Student: A protein surface that mixes greasy side chains with charged ones poses a chemical problem: how can a binder cover the former without stranding the latter away from water? Our target is a nucleotidyltransferase family protein from Polaribacter, possibly just one domain of it.

Target: MSKIAIVILAAGKSQRMGFAKQIIKINNEPLLKITLDKIESISDDTYCVLGANKDLILEEIHFNNTVVIDNLNYEKGLSSSISTCIEFFEKKNLNYDGVLFVLGDQPAIENEYFSSIINTFNEHKTKIIATNYDGKAGVPALFPKSFFKELKIIKGDKGAREILKNKPKSIIFESFKTNLVDIDTRKDLIDYNK

Starting nanobody: QVQLQESGGGLEQAGDSLRLSCAASGLLLGVLASGWFRQAPGKEREFVAYIFTIGGDTYYTNSVKGRFTISRDNAKNTVYLQMNSLKPEDTAVYYCARILSEGAGLGDDDDDYWGQGTQVTVSS

Predicted structure:
């Protein structure tokens, strides 16, 4: 059984939305909390990277067993959150076999999908298990420990996207279906999974 | 390929109403919210309204609250902006957008889908 850290990436400023999206209510729940509750339901090894809006988020959302990682470099983009996460594991001597990155703003993705990615990784421990966005690999994505050095040194605009783009033979797309489409097509996705 | 097409813009008198439409074609993945933005001459583009994919909650910039209503027709894959009690200050190019979850491709933002814009002009 592999030891996997589940990490919510939620350090962004939400600049294009003009407010802190992490605490906006969706069906009366803060957006970030919806995902937080799902990952906590399946693992005790849960982390959330915060940066922009950290104080507002901590006022509104209780992080039970989930460890908050403070990314002071959040203005450098998503790559800084990923590298900060890996550096945190090293500083705390946390020895994970892989890291599952998830986004704090995809509330339609159910906890069964996260569990399925972890199960797929247990069968393919040298592969990145990625979500399929019409042939493009994306998050949620589970990276084996063998990628941690590369994840740690990513900087600027290049980000971990180049790993997903340039290493197609290292990637398995998760076959368990999840709702990545507009809410209007959620019924079609559910029917497809029957 | 995802494409967004705005329609319904035009010239109106202050106090009148106008309804903008934004139809999407192609497969939309990872959409957090659908929305409208506007850009007046010499100004930066500003958010007008959002409707969230999950739950359908709506948000408006302060200057349009109570006058504008965002809605959607799921069967037509179309988002609407009902613009009532128009003011000359509402004059702008209106862009519709589908706002993606931030960081889905593990890179910096800019993967949102945008329409080409439709002009709304409100005369006094």
């Amino acid at each position: 059984m592999s030891k996997i850290a589940i990490v919510i990436l939620a350090a962004g400023k939400s600049q294009r939305m003009g407010f802190a999206k992490q605490i906006i209510k969706i069906n009366n729940e803060p957006l970030l909390k919806i995902t937080l509750d799902k990952i906590e339901s399946i693992s005790d090894d849960t982390y959330c990277v915060l940066g922009a809006n950290k104080d507002l988020i901590l006022e509104e959302i209780h992080f039970n067993n989930t460890v908050v990682i403070d990314n002071l470099n959040y203005e450098k983009g998503l790559s800084s959150s990923i590298s900060t996460c890996i550096e945190f594991f090293e500083k705390k001597n946390l020895n994970y076999d892989g890291v599952l990155f998830v986004l704090g703003d995809q509330p339609a993705i159910e906890n069964e999908y996260f569990s399925s990615i972890i199960n797929t990784f247990n069968e393919h421990k040298t592969k990145i298990i990625a979500t399929n966005y019409d042939g493009k690999a994306g998050v949620p994505a589970l990276f084996p420990k063998s990628f941690f050095k590369e994840l740690k040194i990513i900087k600027g605009d290049k980000g971990a996207r180049e790993i997903l783009k340039n290493k197609p033979k290292s990637i398995i797309f998760e076959s368990f279906k999840t709702n990545l489409v507009d809410i209007d097509t959620r019924k079609d996705l559910i029917d497809y999974n029957k | 390929q995802v494409q967004l097409q705005e329609s319904g813009g035009g010239l109106e008198q202050a106090g009148d109403s106008l309804r903008l439409s934004c139809a999407a074609s192609g497969l939309l993945l990872g959409v957090l919210a659908s929305g409208w933005f506007r850009q007046a001459p010499g100004k930066e583009r500003e958010f007008v309204a959002y409707i969230f994919t999950i739950g359908g909650d709506t948000y408006y910039t302060n200057s349009v609250k109570g006058r504008f209503t965002i809605s959607r027709d799921n069967a037509k894959n179309t988002v609407y902006l009902q613009m009532n009690s128009l003011k000359p200050e509402d004059t702008a190019v209106y862009y519709c957008a589908r706002i993606l979850s931030e960081g889905a491709g593990l890179g910096d933002d800019d993967d949102d889908y945008w329409g080409q814009g439709t002009q709304v002009t409100v005369s006094s």

Tutor: All structures and binding effects here are computed predictions, with no laboratory measurement behind them. Nanobody numbering runs sequentially along the chain. The starting design, our first running best, has no reliably modelled position on the target.

Student: If A104T goes into the binder's CDR3, is the predicted complex more or less stable?

Tutor: About equally stable, so we keep the start. Threonine adds a hydroxyl and a branch, but neither version docks convincingly, leaving no contacts to compare.

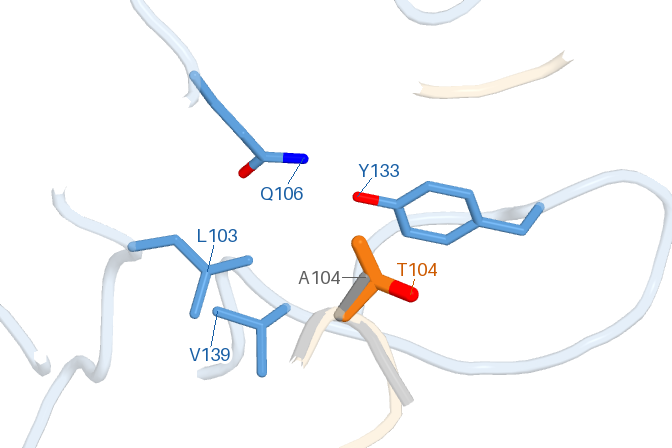
A104T near target Q106, Y133 and V139, with the old side chain gray, the new one orange and target residues blue. The close-ups each come from a single predicted structure, whose polar contacts are dashed; the discussion ignores those that don't recur across predictions.

Student: For Y50K in CDR2 with G107D in CDR3, which way does predicted binding move?

Tutor: Downward, and the start stays. One substitution trades an aromatic ring for a positive charge; the other adds an acid to an already acidic loop. With the placement uncertain, I cannot blame either.

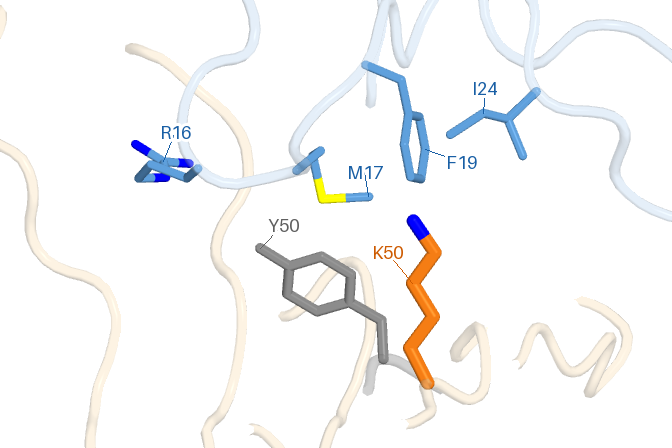
Y50K with target R16, M17, F19 and I24.

Student: Do S101N and E102Y, both in CDR3, leave predicted affinity intact?

Tutor: No, it drops, so neither is kept. The loop gains an amide and swaps a charge for a ring, but there is still no dependable interface to explain the decline.

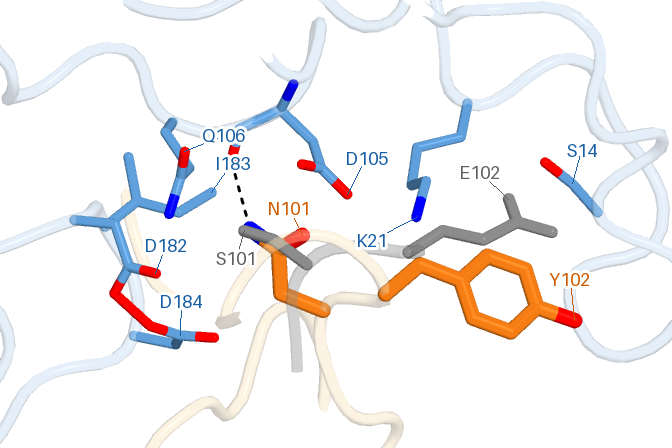
S101N and E102Y with target K21, D105, Q106 and D182.

Student: With Y50S and the CDR3 substitution D112Q, is the modelled complex more or less stable?

Tutor: Less stable, and we stay with the start. The binder gives up a ring and a negative charge together. Either might matter, but the docking is too uncertain to say.

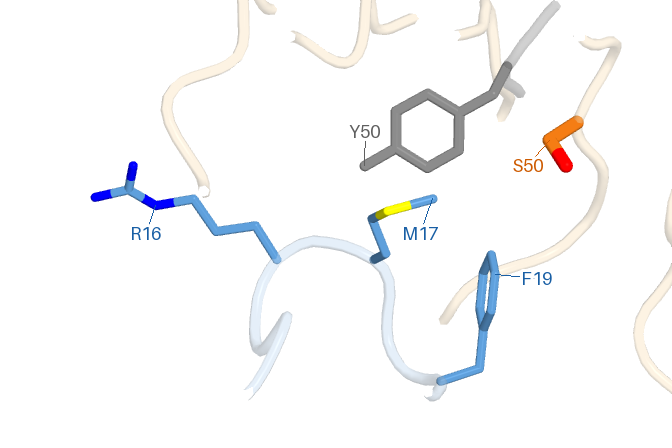
Y50S with target R16, M17 and F19.

Student: What direction does computed binding take with G55R in CDR2 and D111W in CDR3?

Tutor: Downward, so both are dropped. They add considerable bulk and make the binder more positive without settling it onto the target. The cause remains open.

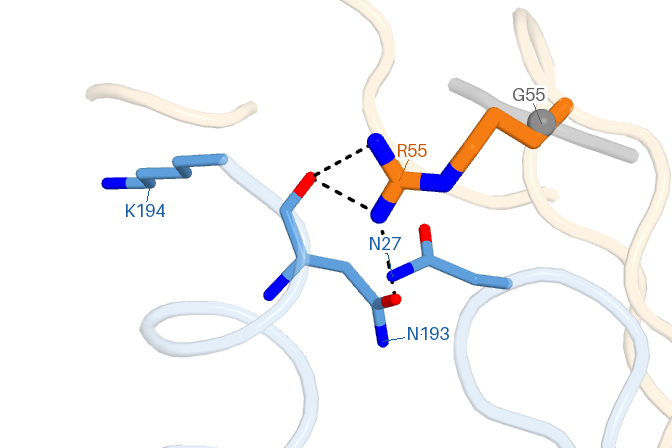
G55R with target N27, N193 and K194, the old binder laid onto the new pose.

Student: Does D109E in CDR3 preserve the expected affinity?

Tutor: Yes, it is essentially intact, and the start remains the running best. The same charge now sits on a longer side chain, and the binder's position is still unresolved.

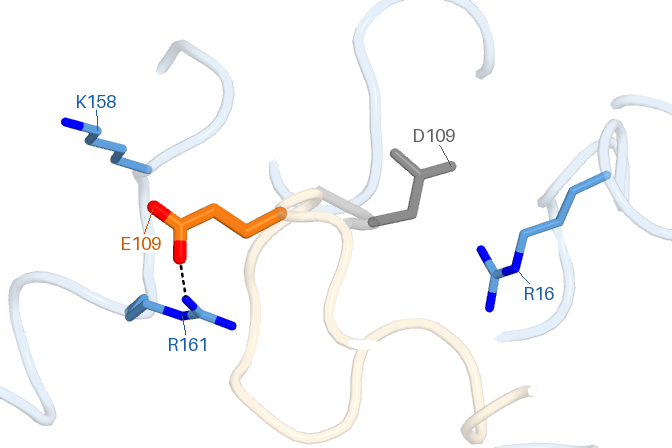
D109E with target R16, K158 and R161.

Student: If I54Y goes into CDR2, is the predicted complex more or less stable?

Tutor: Far more stable, and this becomes the running best. Where the isoleucine version had no trustworthy placement, Y54 rests against target I26, I34, P107 and A108. These form a nonpolar patch, and I infer that the longer, broader tyrosine covers it well enough to anchor the binder. We now have an interface to read.

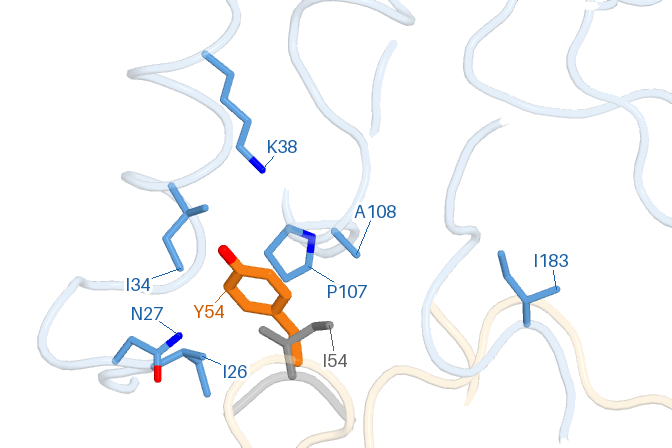
I54Y with target I26, I34, P107 and A108.

Student: On that background, which way does L27R in CDR1 move predicted binding?

Tutor: There is no real change, so leucine stays. Binder L27 leans on target D134, whereas arginine makes a salt bridge with it; binder D108 also meets target L78. Pairing charges means partly stripping them of water, which may cancel the benefit.

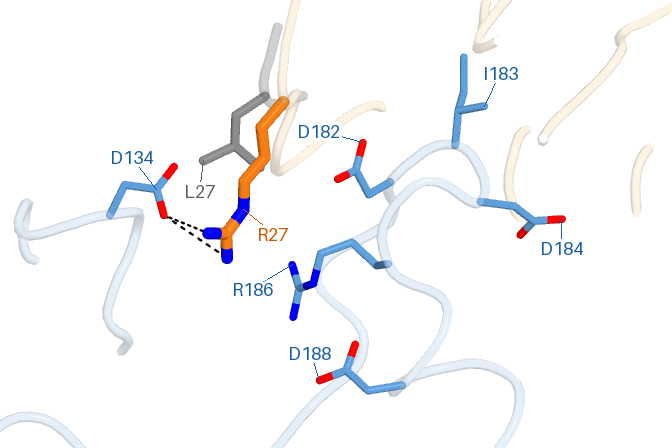
L27R with target D134, D184 and R186.

Student: Do L32W in CDR1 and G55N in CDR2 leave modelled affinity intact?

Tutor: No, it drops sharply, and both are discarded. Binder L32 sits against target M17 and D105, while G55 only grazes target I26 and N27. After the substitutions, the binder has no reliable placement. Tryptophan may be too large, or the CDR2 loop may need glycine's flexibility; this step cannot separate the two.

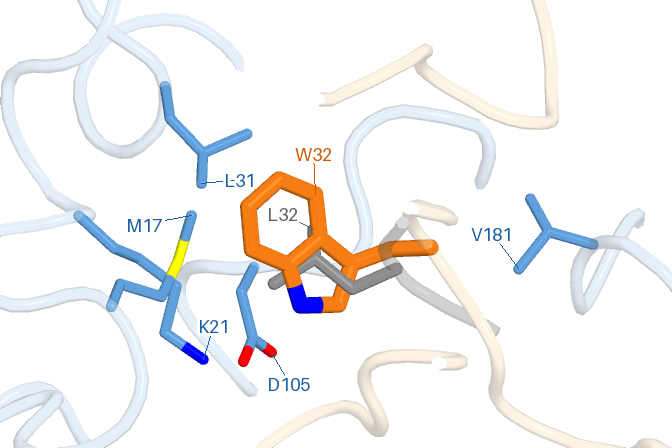
L32W with target M17, L31 and D105.

Student: With Y50L alone, is the computed complex more or less stable?

Tutor: About equally stable, so the running best is unchanged. Binder Y50 contacts target M17 and F19 and hydrogen-bonds to the backbone of R16 and M17. Leucine loses those bonds but keeps the nonpolar contacts, and binder D108 again reaches target L78. The hydroxyl seems dispensable when the greasy surface stays covered.

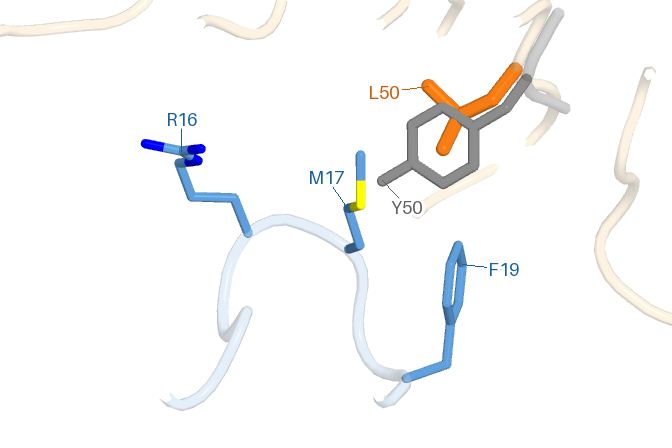
Y50L with target R16, M17 and F19.

Student: For G107V, what is the direction of predicted binding?

Tutor: Level, so it is not carried forward. Glycine merely brushes target L78 and R161; valine makes fuller contact with R161, and binder D108 touches L78. However, binder L106 loses its backbone hydrogen bond with R161, D110 loses its salt bridge to that arginine, and D109 approaches the like-charged target D157. Gains and losses plausibly cancel.

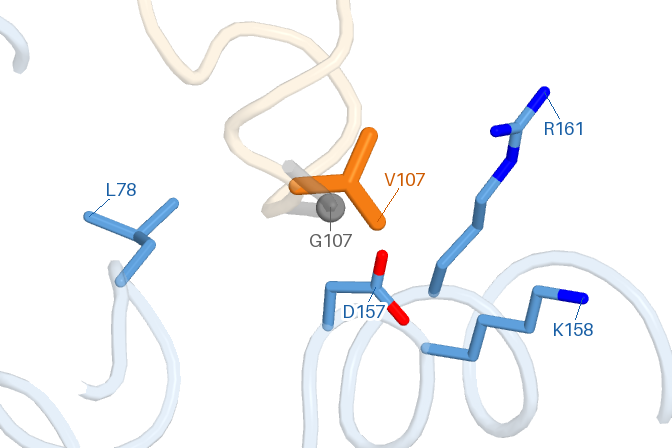
G107V with target L78, D157 and R161.

Student: Does V31I in CDR1 leave expected affinity intact?

Tutor: Yes, it is about the same, and valine stays. V31 lies against target D182, whereas isoleucine only skims target L180. Elsewhere, binder F52 picks up target F19, and binder D108 meets L78. The extra carbon appears to rearrange contacts without net profit.

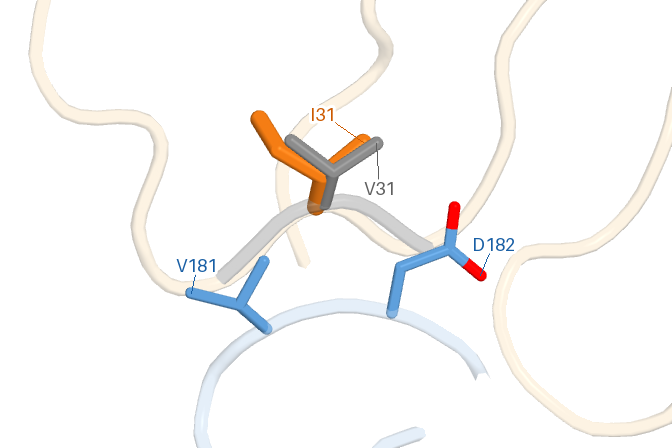
V31I with target V181 and D182.

Student: If L29F in CDR1 and G105Y in CDR3 go in together, is the predicted complex more or less stable?

Tutor: More stable, making this the running best. Binder F29 retains leucine's contacts with target Y133 and D134 and extends to L180 and V181. G105 made only glancing contact with target A137, R161 and L164, while Y105 lies against Y133 and K136. Binder E102 also gains a salt bridge with target R16, though S101 loses contact with target Q106. Rings suit an aromatic neighbour and a lysine's hydrocarbon stem, so broader coverage may explain the gain, but neither substitution earns separate credit.

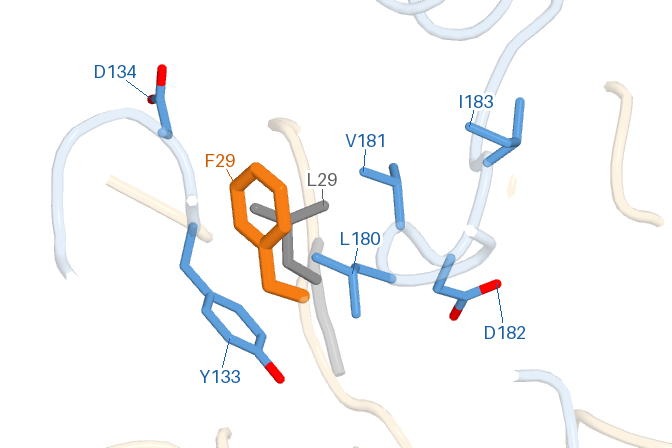
L29F with target Y133, D134, L180 and V181.

Student: Which way does F52I in CDR2 send modelled binding?

Tutor: Steeply downward, so phenylalanine stays. Binder F52 contacts target M17, I24 and I26, and with isoleucine the binder no longer docks convincingly. Both are hydrophobic, so size and shape probably matter: a flat ring can span side chains that a shorter, branched group cannot.

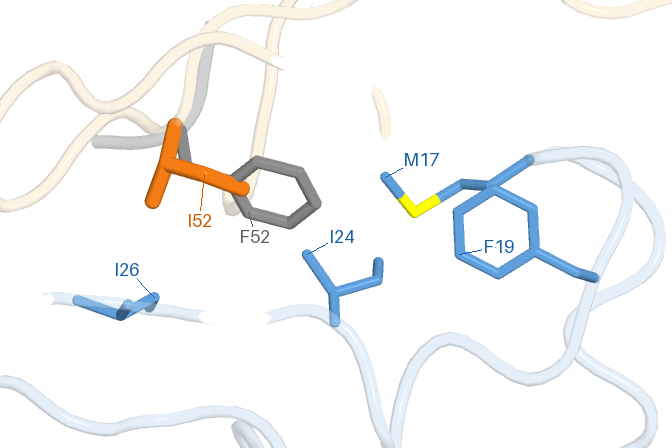
F52I with target M17, F19, I24 and I26.

Student: Do L27I, L32K, G55P and Y105R together leave predicted affinity intact?

Tutor: No, it falls heavily, and none is kept. In the running best, binder L27 just brushes target V181; L32 contacts M17, L31 and D105; G55 grazes I26 and N27; and Y105 rests on Y133 and K136. The variant loses any dependable placement. Lysine could be costly in a largely greasy spot, proline could distort CDR2, and arginine could repel K136, but these are guesses about a combined result.

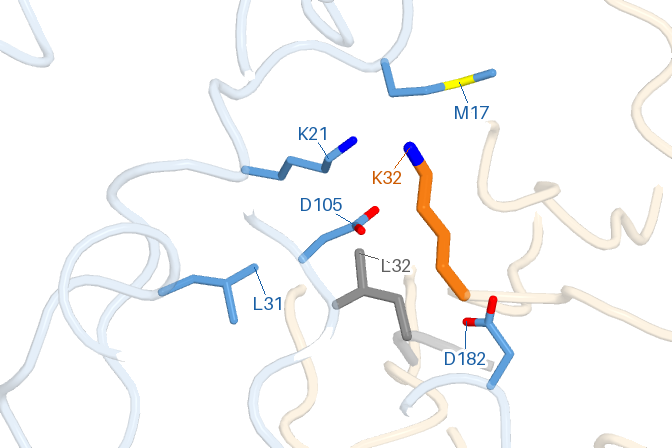
L32K with target M17, L31 and D105.

Student: With L28I and G30L in CDR1, Y50L in CDR2 and R98F in CDR3, is the computed complex more or less stable?

Tutor: More stable, and all are carried forward. Binder I28 keeps leucine's backbone hydrogen bond with target D182 and adds both a backbone bond and side-chain contact with I183. F98 also touches I183, where arginine had no steady partner. L30 retains glycine's backbone bond with target L180, gains one to D182, and nestles against Q106, Y133 and L180. L50 keeps target F19 but gives up tyrosine's contact and hydrogen bond with M17.

Elsewhere, binder L27 settles against target V181, S101 shifts its hydrogen bond from the backbone of target D105 to the side chain, and D108 loses target G77 and L78. The gain plausibly comes from nonpolar cover around the backbone pairing. Y50L alone was neutral earlier, and the others are not isolated.

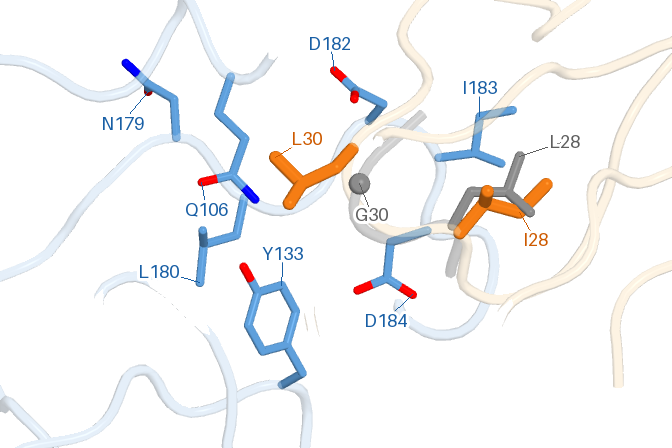
L28I and G30L with target Q106, Y133, L180, D182 and I183.

Student: Which design is best overall?

Tutor: That last one, carrying L28I, L29F, G30L, Y50L, I54Y, R98F and G105Y. Its predicted binding is far better than the start's, although the modelled interface is only moderately certain.

Final nanobody: QVQLQESGGGLEQAGDSLRLSCAASGLIFLVLASGWFRQAPGKEREFVALIFTYGGDTYYTNSVKGRFTISRDNAKNTVYLQMNSLKPEDTAVYYCAFILSEGAYLGDDDDDYWGQGTQVTVSS

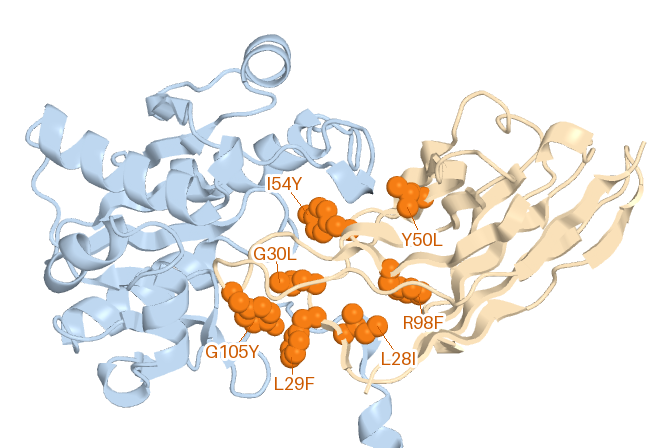
The whole final complex, with the target pale blue, the binder pale orange and side chains that differ from the start as orange spheres.

Student: What does this target want from a binder?

Tutor: Most clearly, the predictions favor aromatic side chains in CDR2: Y54 against target I26, I34, P107 and A108, and F52 across M17, I24 and I26. Position 50 accepts tyrosine or leucine beside target F19.

They also favor a hydrophobic CDR1 whose backbone pairs with the target around L180 to T185. Binder I28, F29 and L30, helped by F98 and Y105 from CDR3, cover target Y133, L180, V181 and I183, though this evidence comes from grouped substitutions. In the final model, binder L106 occupies a largely nonpolar pocket including target L78, I82 and F143, while E102 and D112 pair with target K21 and R16; none of these was changed alone.

The predictions argue against replacing either CDR2 ring, at 52 or 54, with isoleucine. They also suggest caution in altering binder L32 and G55, which were changed together in both variants where a well-placed binder came adrift after several substitutions. An extra salt bridge at position 27 or a little more bulk at 31 or 107 brings no predicted gain. What they favor is nonpolar side chains shaped to fit the target's patches, with the backbone hydrogen bonds preserved.